The target was a TonB C-terminal domain-containing protein from Roseisolibacter: MPALRAALRDTVATRRVHVAGEVARTAILADRARAVVSRVDGEVRAHVVVSARGRVEPGLVEILPGSDAELAERLLAVLPQWRFRPAERRGGTRVRQLVLVTVRSRDRHTSVDLQPAPRPEP

The starting design was an 84-residue minibinder: QEVRLSLDWDKLKPGQAAAARVRFRLRDGRERTLWVWGVALRVKRDGREVDRRTAHVYAEDDDDADDFDVRRDGDEVIIRERER

The site combined a loop, a strand and a helical face of the target. Binder strand 2 ran beside the target strand, with a backbone hydrogen bond from binder G15 to target I63. On binder strand 3, W35, W37, V39 and L41 covered a largely nonpolar surface that included target P58, V61, I63, L76 and P80. At the margins, binder R52 and D66 formed salt bridges with target E73 and R34, respectively.

All structures and binding outcomes described here were computed, and none was measured. Each design was made from, and compared with, the best one so far, called the working design.

## Design 1: D63M

Following D63M, the complex was predicted to be about as stable as before. Neither aspartate nor methionine at this binder loop position made a steady contact with the target, so the new nonpolar side chain apparently had nothing to rest against. Elsewhere, binder D8 came to touch target A3. The change was not kept.

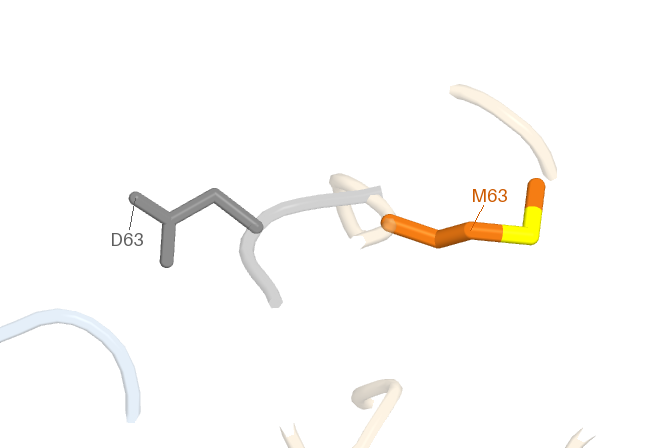
D63M, with the old binder laid onto the new pose, the old side chain gray and the new one orange; target residues, blue in close-ups, are too distant to be drawn here. Only one of the repeated predictions is pictured each time, with dashes for its possible hydrogen bonds; the text goes by what most predictions agree on, which may be fewer bonds.

## Design 2: E60T/D62T/D66M

With E60T/D62T/D66M in place, the modelled binder underperformed the working design. All three changes removed acidic side chains from a binder loop. E60 had grazed target R55, and D62 target R55 and R83, whereas the threonines made no steady contact. M66 lay against target R34 but could not form the salt bridge. Losing negative charge near several arginines may have mattered, though no single change could be blamed.

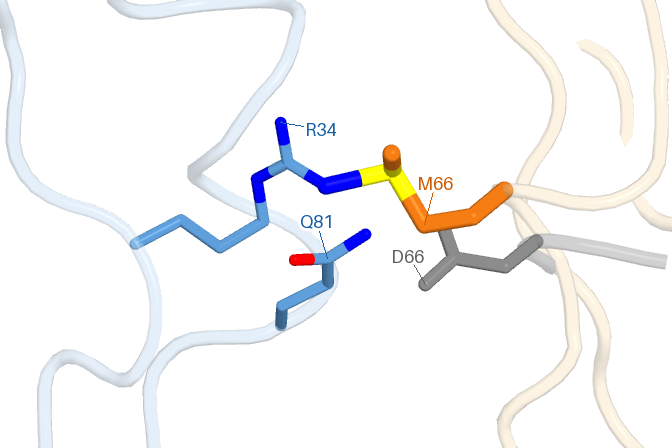
D66M beside target R34 and Q81.

## Design 3: Q16R

When Q16R was applied, predicted binding weakened sharply. On binder strand 2, glutamine had rested against target P2 and E62. Arginine still reached target E62 but lost P2 and brought its positive charge close to target R9. Repulsion between the arginines probably outweighed any attraction to the glutamate.

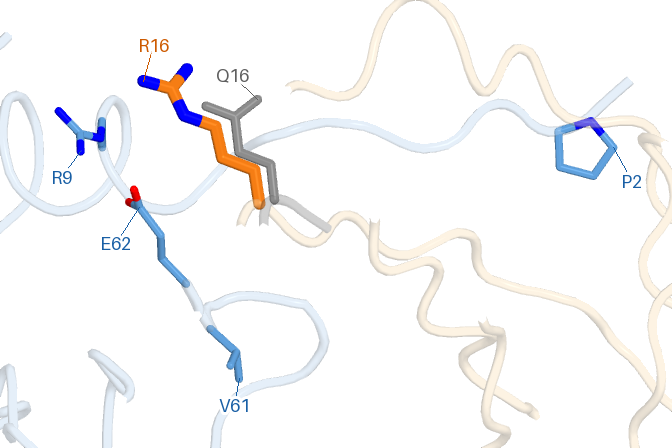
Q16R with target P2, R9, V61 and E62.

## Design 4: V39W

Once V39W was made, binding was expected to be far poorer. Valine on binder strand 3 had sat against L76 of the target helix, and with tryptophan there, no reliable arrangement of the complex emerged. The indole was probably too large for the space between sheet and helix.

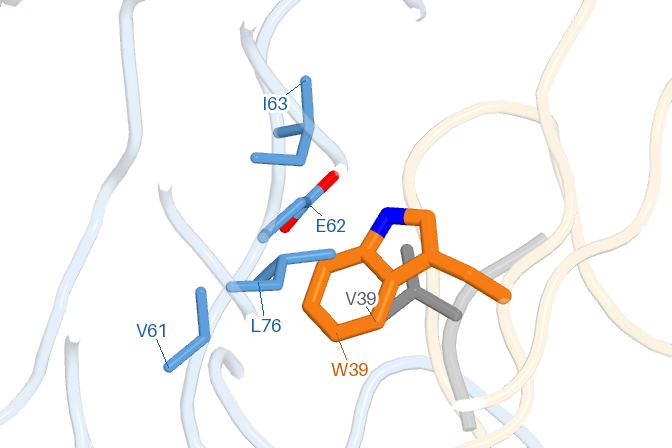
V39W with target V61, E62, I63 and L76.

## Design 5: Y58Q

Following Y58Q, the complex was predicted to be more stable. Tyrosine on binder strand 4 had hydrogen-bonded to target R55 and lain against target R55, P58 and P80. Glutamine kept the P80 contact and hydrogen-bonded to the backbone of target V56. A slimmer, flexible amide seemed to suit this loop's accessible backbone better than an aromatic ring did. This became the working design.

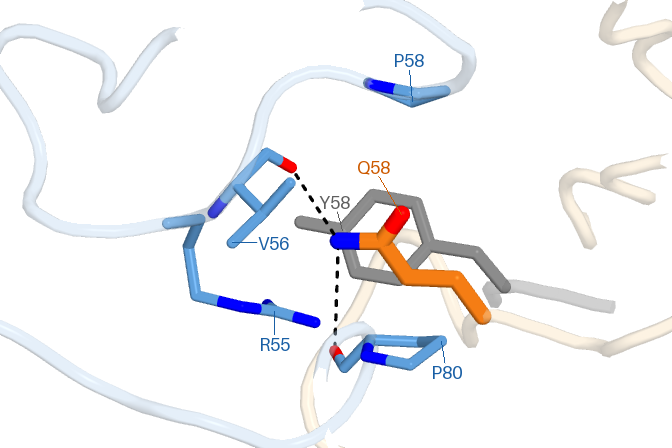
Y58Q among target R55, V56, P58 and P80.

## Design 6: T54V

With T54V in place, the binder fell short of the working design in the prediction. Threonine on binder strand 4 had touched target E73. Valine touched both E73 and L76, and binder H56 gained a hydrogen bond to the backbone of target L76. These added contacts did not explain the decline, although a hydroxyl may be a better neighbour for glutamate than a methyl group.

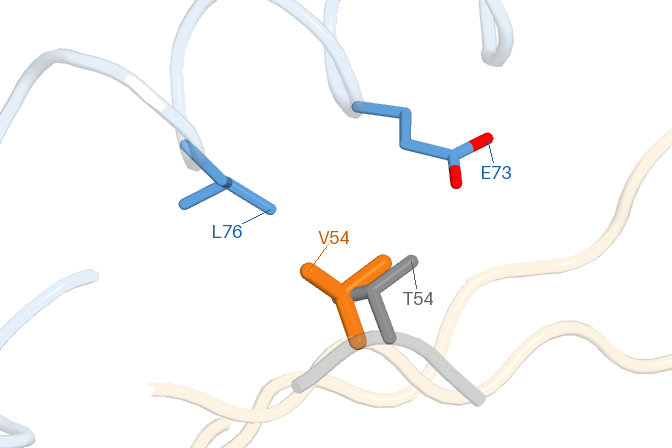
T54V beside target E73 and L76.

## Design 7: W37L/L41W/D62Y

When W37L/L41W/D62Y was applied, computed binding weakened greatly, and the binder could not be placed with confidence. On binder strand 3, W37 had spanned target V56, P58, V61 and P80, while L41 had met target I63 and E73. Binder loop residue D62 had no steady partner. Shrinking one central side chain while enlarging another plausibly spoiled the fit, but the effects were not separated.

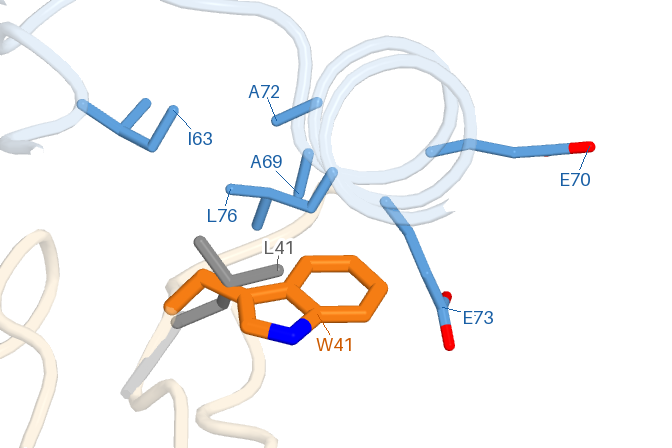
L41W, with the variant laid onto the earlier design's pose, near target I63, A69, A72, E73 and L76.

## Design 8: D10S/K11A/A17V

Once D10S/K11A/A17V was made, binding was expected to be better. On binder strand 2, alanine had touched only target G59, whereas valine also reached target V61. In the preceding binder loop, D10 and K11 had made no steady contact; S10 made none either, and A11 just brushed target L4 and R5.

The target's N-terminal segment also gained partners, with binder S6 and D8 against its M1 and binder L7 against its L4. Valine favours strands and adds nonpolar surface, and the altered loop may have accommodated that segment better, but the credit belonged to the set. All three changes joined Y58Q in the working design.

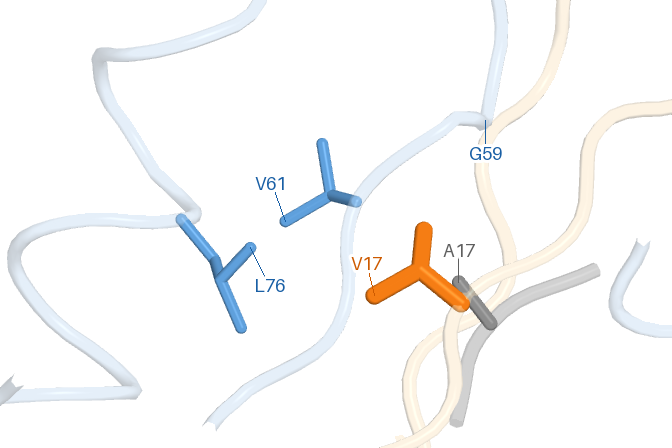
A17V with target G59, V61 and L76.

## Design 9: V17A/A18F/R42M

Following V17A/A18F/R42M, the modelled complex was far less stable. On binder strand 2, residue 17 exchanged its packing against target G59 and V61 for a backbone hydrogen bond with target A7. F18 kept alanine's contact with target L4 but not with R5. Binder residue 42, on strand 3, only grazed target A69 in either form. Binder L7 and D8 also lost contacts with the target's first two residues, suggesting that the N-terminal segment had been displaced.

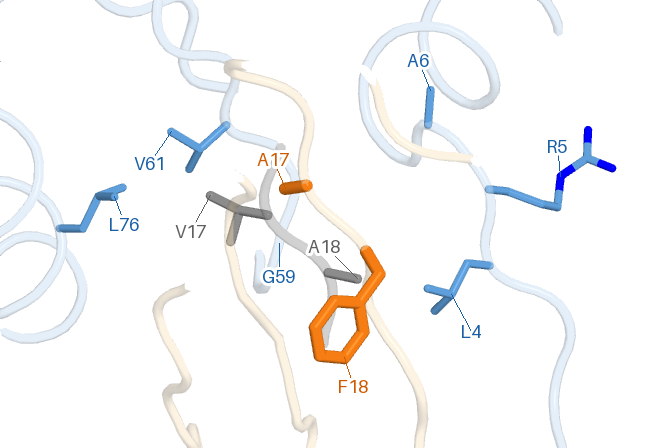
V17A and A18F with target L4, R5, A6, G59 and V61.

## Design 10: D8Y/V17I/Q58R

With D8Y/V17I/Q58R in place, the binder was predicted to fall far behind the working design and had no dependable pose. Binder D8 had made backbone hydrogen bonds with target P2 and L4, V17 had fitted against target G59 and V61, and Q58 had bonded to the backbone of target V56 and P80. Each replacement was larger, so crowding was possible at any of the three.

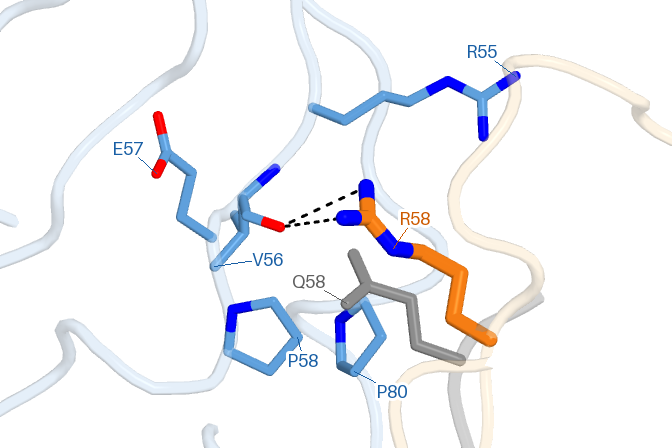
Q58R with target R55, V56, E57, P58 and P80.

## Design 11: R52K

When R52K was applied, the predicted hold on the target weakened markedly. Lysine on binder strand 4 retained both the packing and the salt bridge with target E73, so local contacts did not explain the loss. Farther away, binder S6 left target M1, and binder Q58 lost its hydrogen bond to the backbone of target P80. Arginine's reach and broad guanidinium group may have mattered beyond its charge.

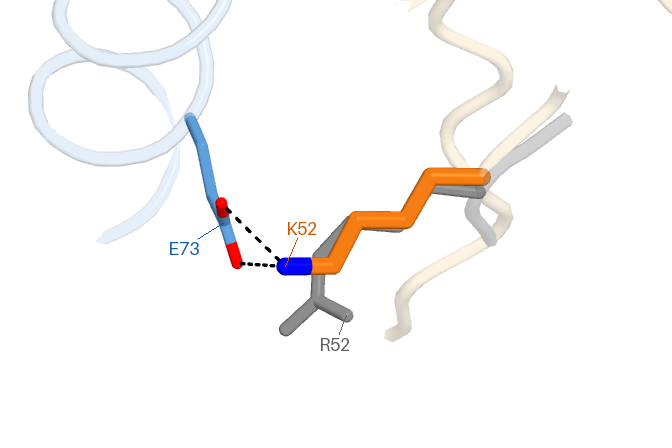
R52K opposite target E73.

## Design 12: V17A/L41N/D63A

Once V17A/L41N/D63A was made, binding was expected to be much poorer, and the binder's position became uncertain. Binder L41 had lain along target A72, E73 and L76, where a polar asparagine would probably be costly to bury. However, V17A also trimmed the side chain facing target G59 and V61, and D63A removed a charge that had skimmed target R83, leaving the cause unresolved.

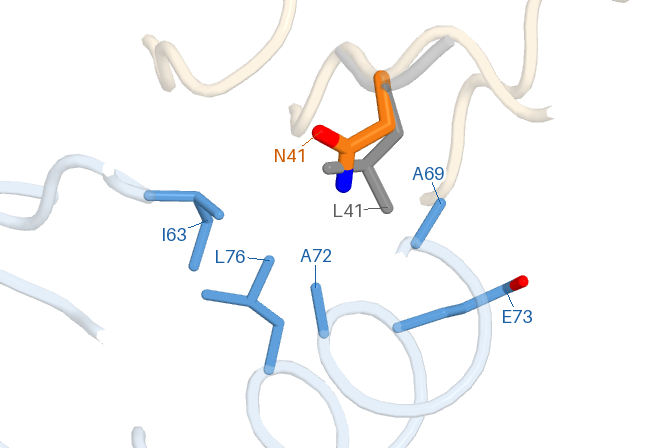
L41N, with the variant laid onto the earlier design's pose, near target I63, A69, A72, E73 and L76.

## Design 13: H56R

Following H56R, the complex was computed to be much less stable. Histidine on binder strand 4 had covered target L76 and A77, while arginine touched only A77. The binder shifted, gaining contacts through W37 and L41 but losing some between its L7 and D8 and the target's N-terminus. A long, charged side chain seemed ill suited to this nonpolar part of the helix.

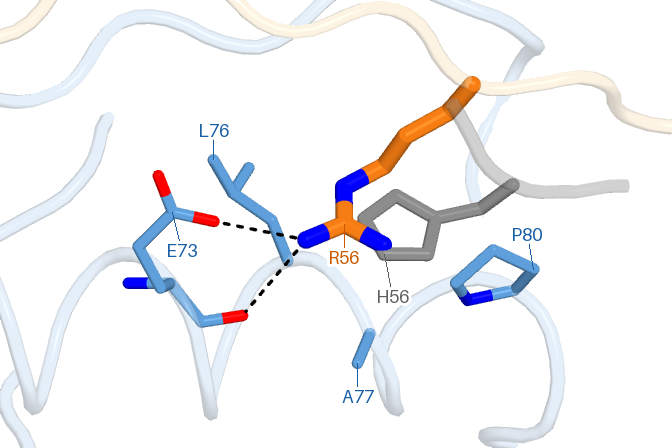
H56R with target E73, L76, A77 and P80.

## Design 14: D66E

With D66E in place, the modelled binder roughly matched the working design. Aspartate in the binder loop had formed a salt bridge with target R34, which the longer glutamate hardly touched. That peripheral bridge therefore seemed to contribute little, as is common for ion pairs exposed to water. The working design retained D66.

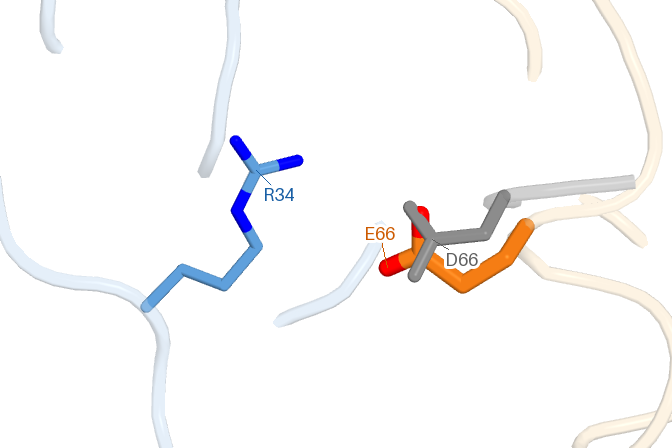
D66E beside target R34.

## Design 15: W35M

When W35M was applied, predicted binding fell steeply, and no trustworthy pose remained. Tryptophan on binder strand 3 had rested on target P58. Aromatic faces pack well against proline rings, and methionine, though also nonpolar, presumably could not supply the same broad, rigid surface.

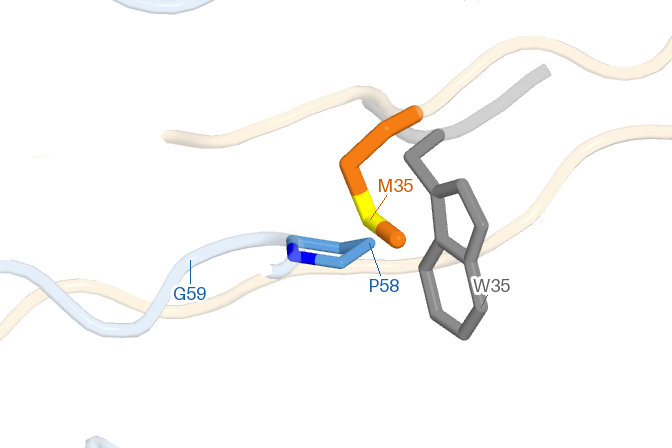
W35M, with the variant laid onto the earlier design's pose, beside target P58 and G59.

## Design 16: D8G

Once D8G was made, binding was expected to be far weaker. In the binder loop, aspartate had touched target M1 and A3 and paired its backbone with target P2 and L4. Glycine kept none of this, and binder S6, L7 and W9 lost contacts too. New interactions, including a backbone hydrogen bond from binder A19 to target R5, did not compensate. Since glycine can form the same backbone bonds, aspartate may have helped by holding the loop in shape.

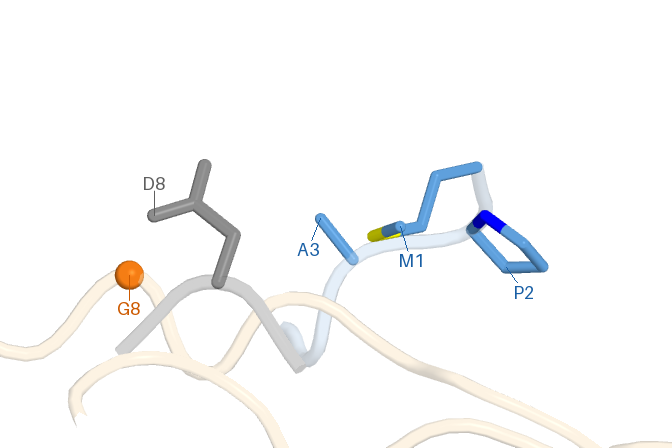
D8G with target M1, P2 and A3.

## Design 17: S6T/H56F/Q58Y

Following S6T/H56F/Q58Y, the predicted complex was far less stable. T6 on binder strand 1 still touched target M1, and F56 still covered target L76 and A77. Binder Y58 stayed against target P80 but lacked glutamine's hydrogen bonds to the backbone of target V56 and P80. That loss agreed with the earlier preference for glutamine, though the other changes may have contributed.

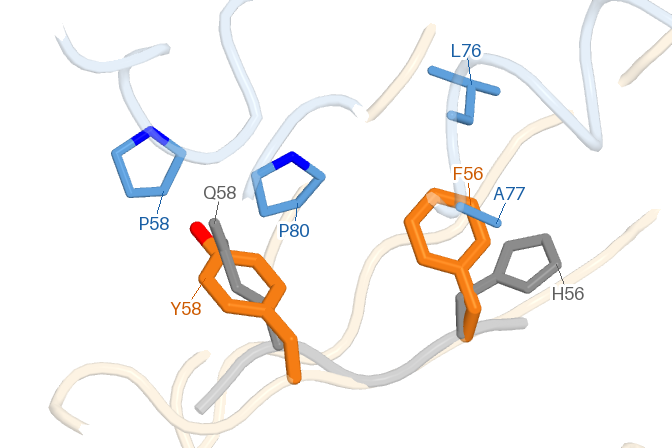
Q58Y and H56F, with the old binder laid onto the new pose, near target P58, L76, A77 and P80.

## Design 18: L12M/V17A/D63S

With L12M/V17A/D63S in place, the binder was predicted to underperform the working design. Binder loop residue 12 lost target L4, residue 17 kept target G59 but lost V61, and residue 63 gave up a marginal contact with target R83. Binder S6, L7 and D8 also shed contacts with target M1 or P2. Reduced nonpolar packing was a plausible cause, without singling out one change.

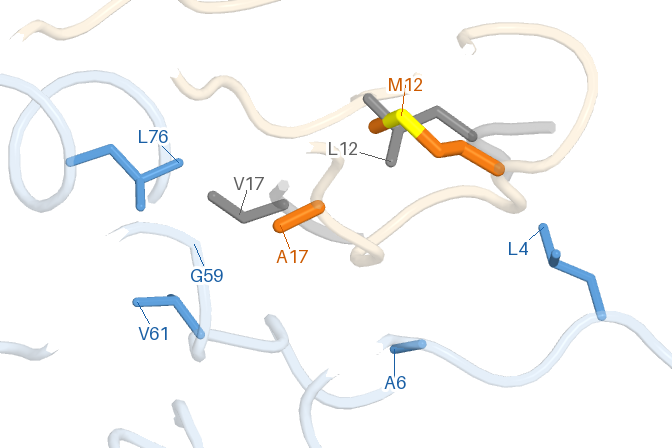
V17A and L12M with target L4, A6, G59, V61 and L76.

## Design 19: D8V/V17A/A18W

When D8V/V17A/A18W was applied, computed binding weakened and the pose shifted. Binder V8 kept none of aspartate's contacts with the target's N-terminal segment. A17 lost target V61 while gaining a backbone hydrogen bond with target A3. W18 merely brushed target G59, whereas alanine had fitted against target L4 and R5. Together, the changes appeared to rearrange the segment unfavourably.

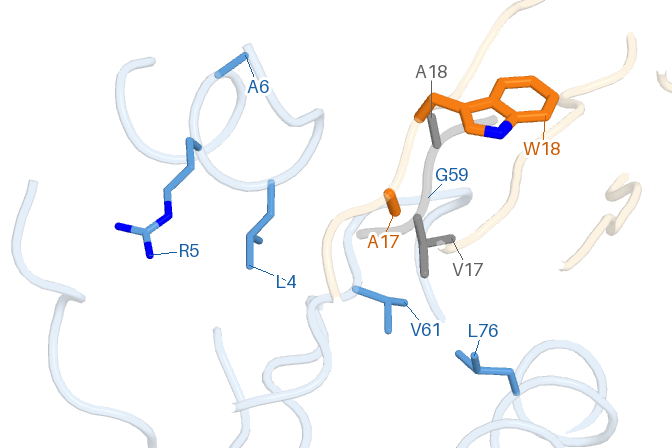
V17A and A18W with target L4, R5, A6, G59 and V61.

## The final design

The best design overall was design 8, which carried D10S/K11A/A17V/Y58Q and was predicted to bind far better than the start, with a confidently modelled interface: QEVRLSLDWSALKPGQVAAARVRFRLRDGRERTLWVWGVALRVKRDGREVDRRTAHVQAEDDDDADDFDVRRDGDEVIIRERER

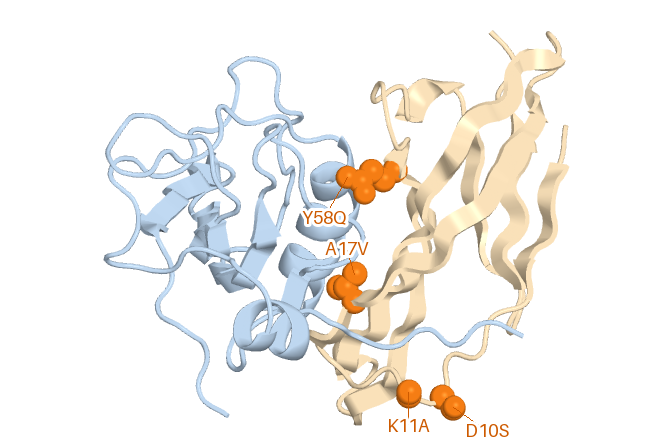
The whole final complex, with the target pale blue, the binder pale orange and the side chains that differ from the start as orange spheres.

The predictions favoured a closely fitted nonpolar centre. Binder W35 and W37 supplied aromatic faces around target P58, while the smaller V39 and L41 met target L76 and its helix. Valine at binder position 17 reached target V61, although it, W37 and L41 were only ever changed alongside other residues.

Around that centre, the predictions favoured particular polar side chains on the binder: Q58 for the target's loop backbone, R52 and T54 beside target E73, and H56 over target L76 and A77. They also favoured holding the target's N-terminal segment with binder D8 and its neighbours, probably helped by a small residue at position 18.

The changes to avoid were added bulk at binder position 39, arginine at 16 or 56, and loss of W35 or D8. Even the conservative R52K and T54V lowered predicted binding, whereas single changes at binder loop positions 63 and 66 made little difference.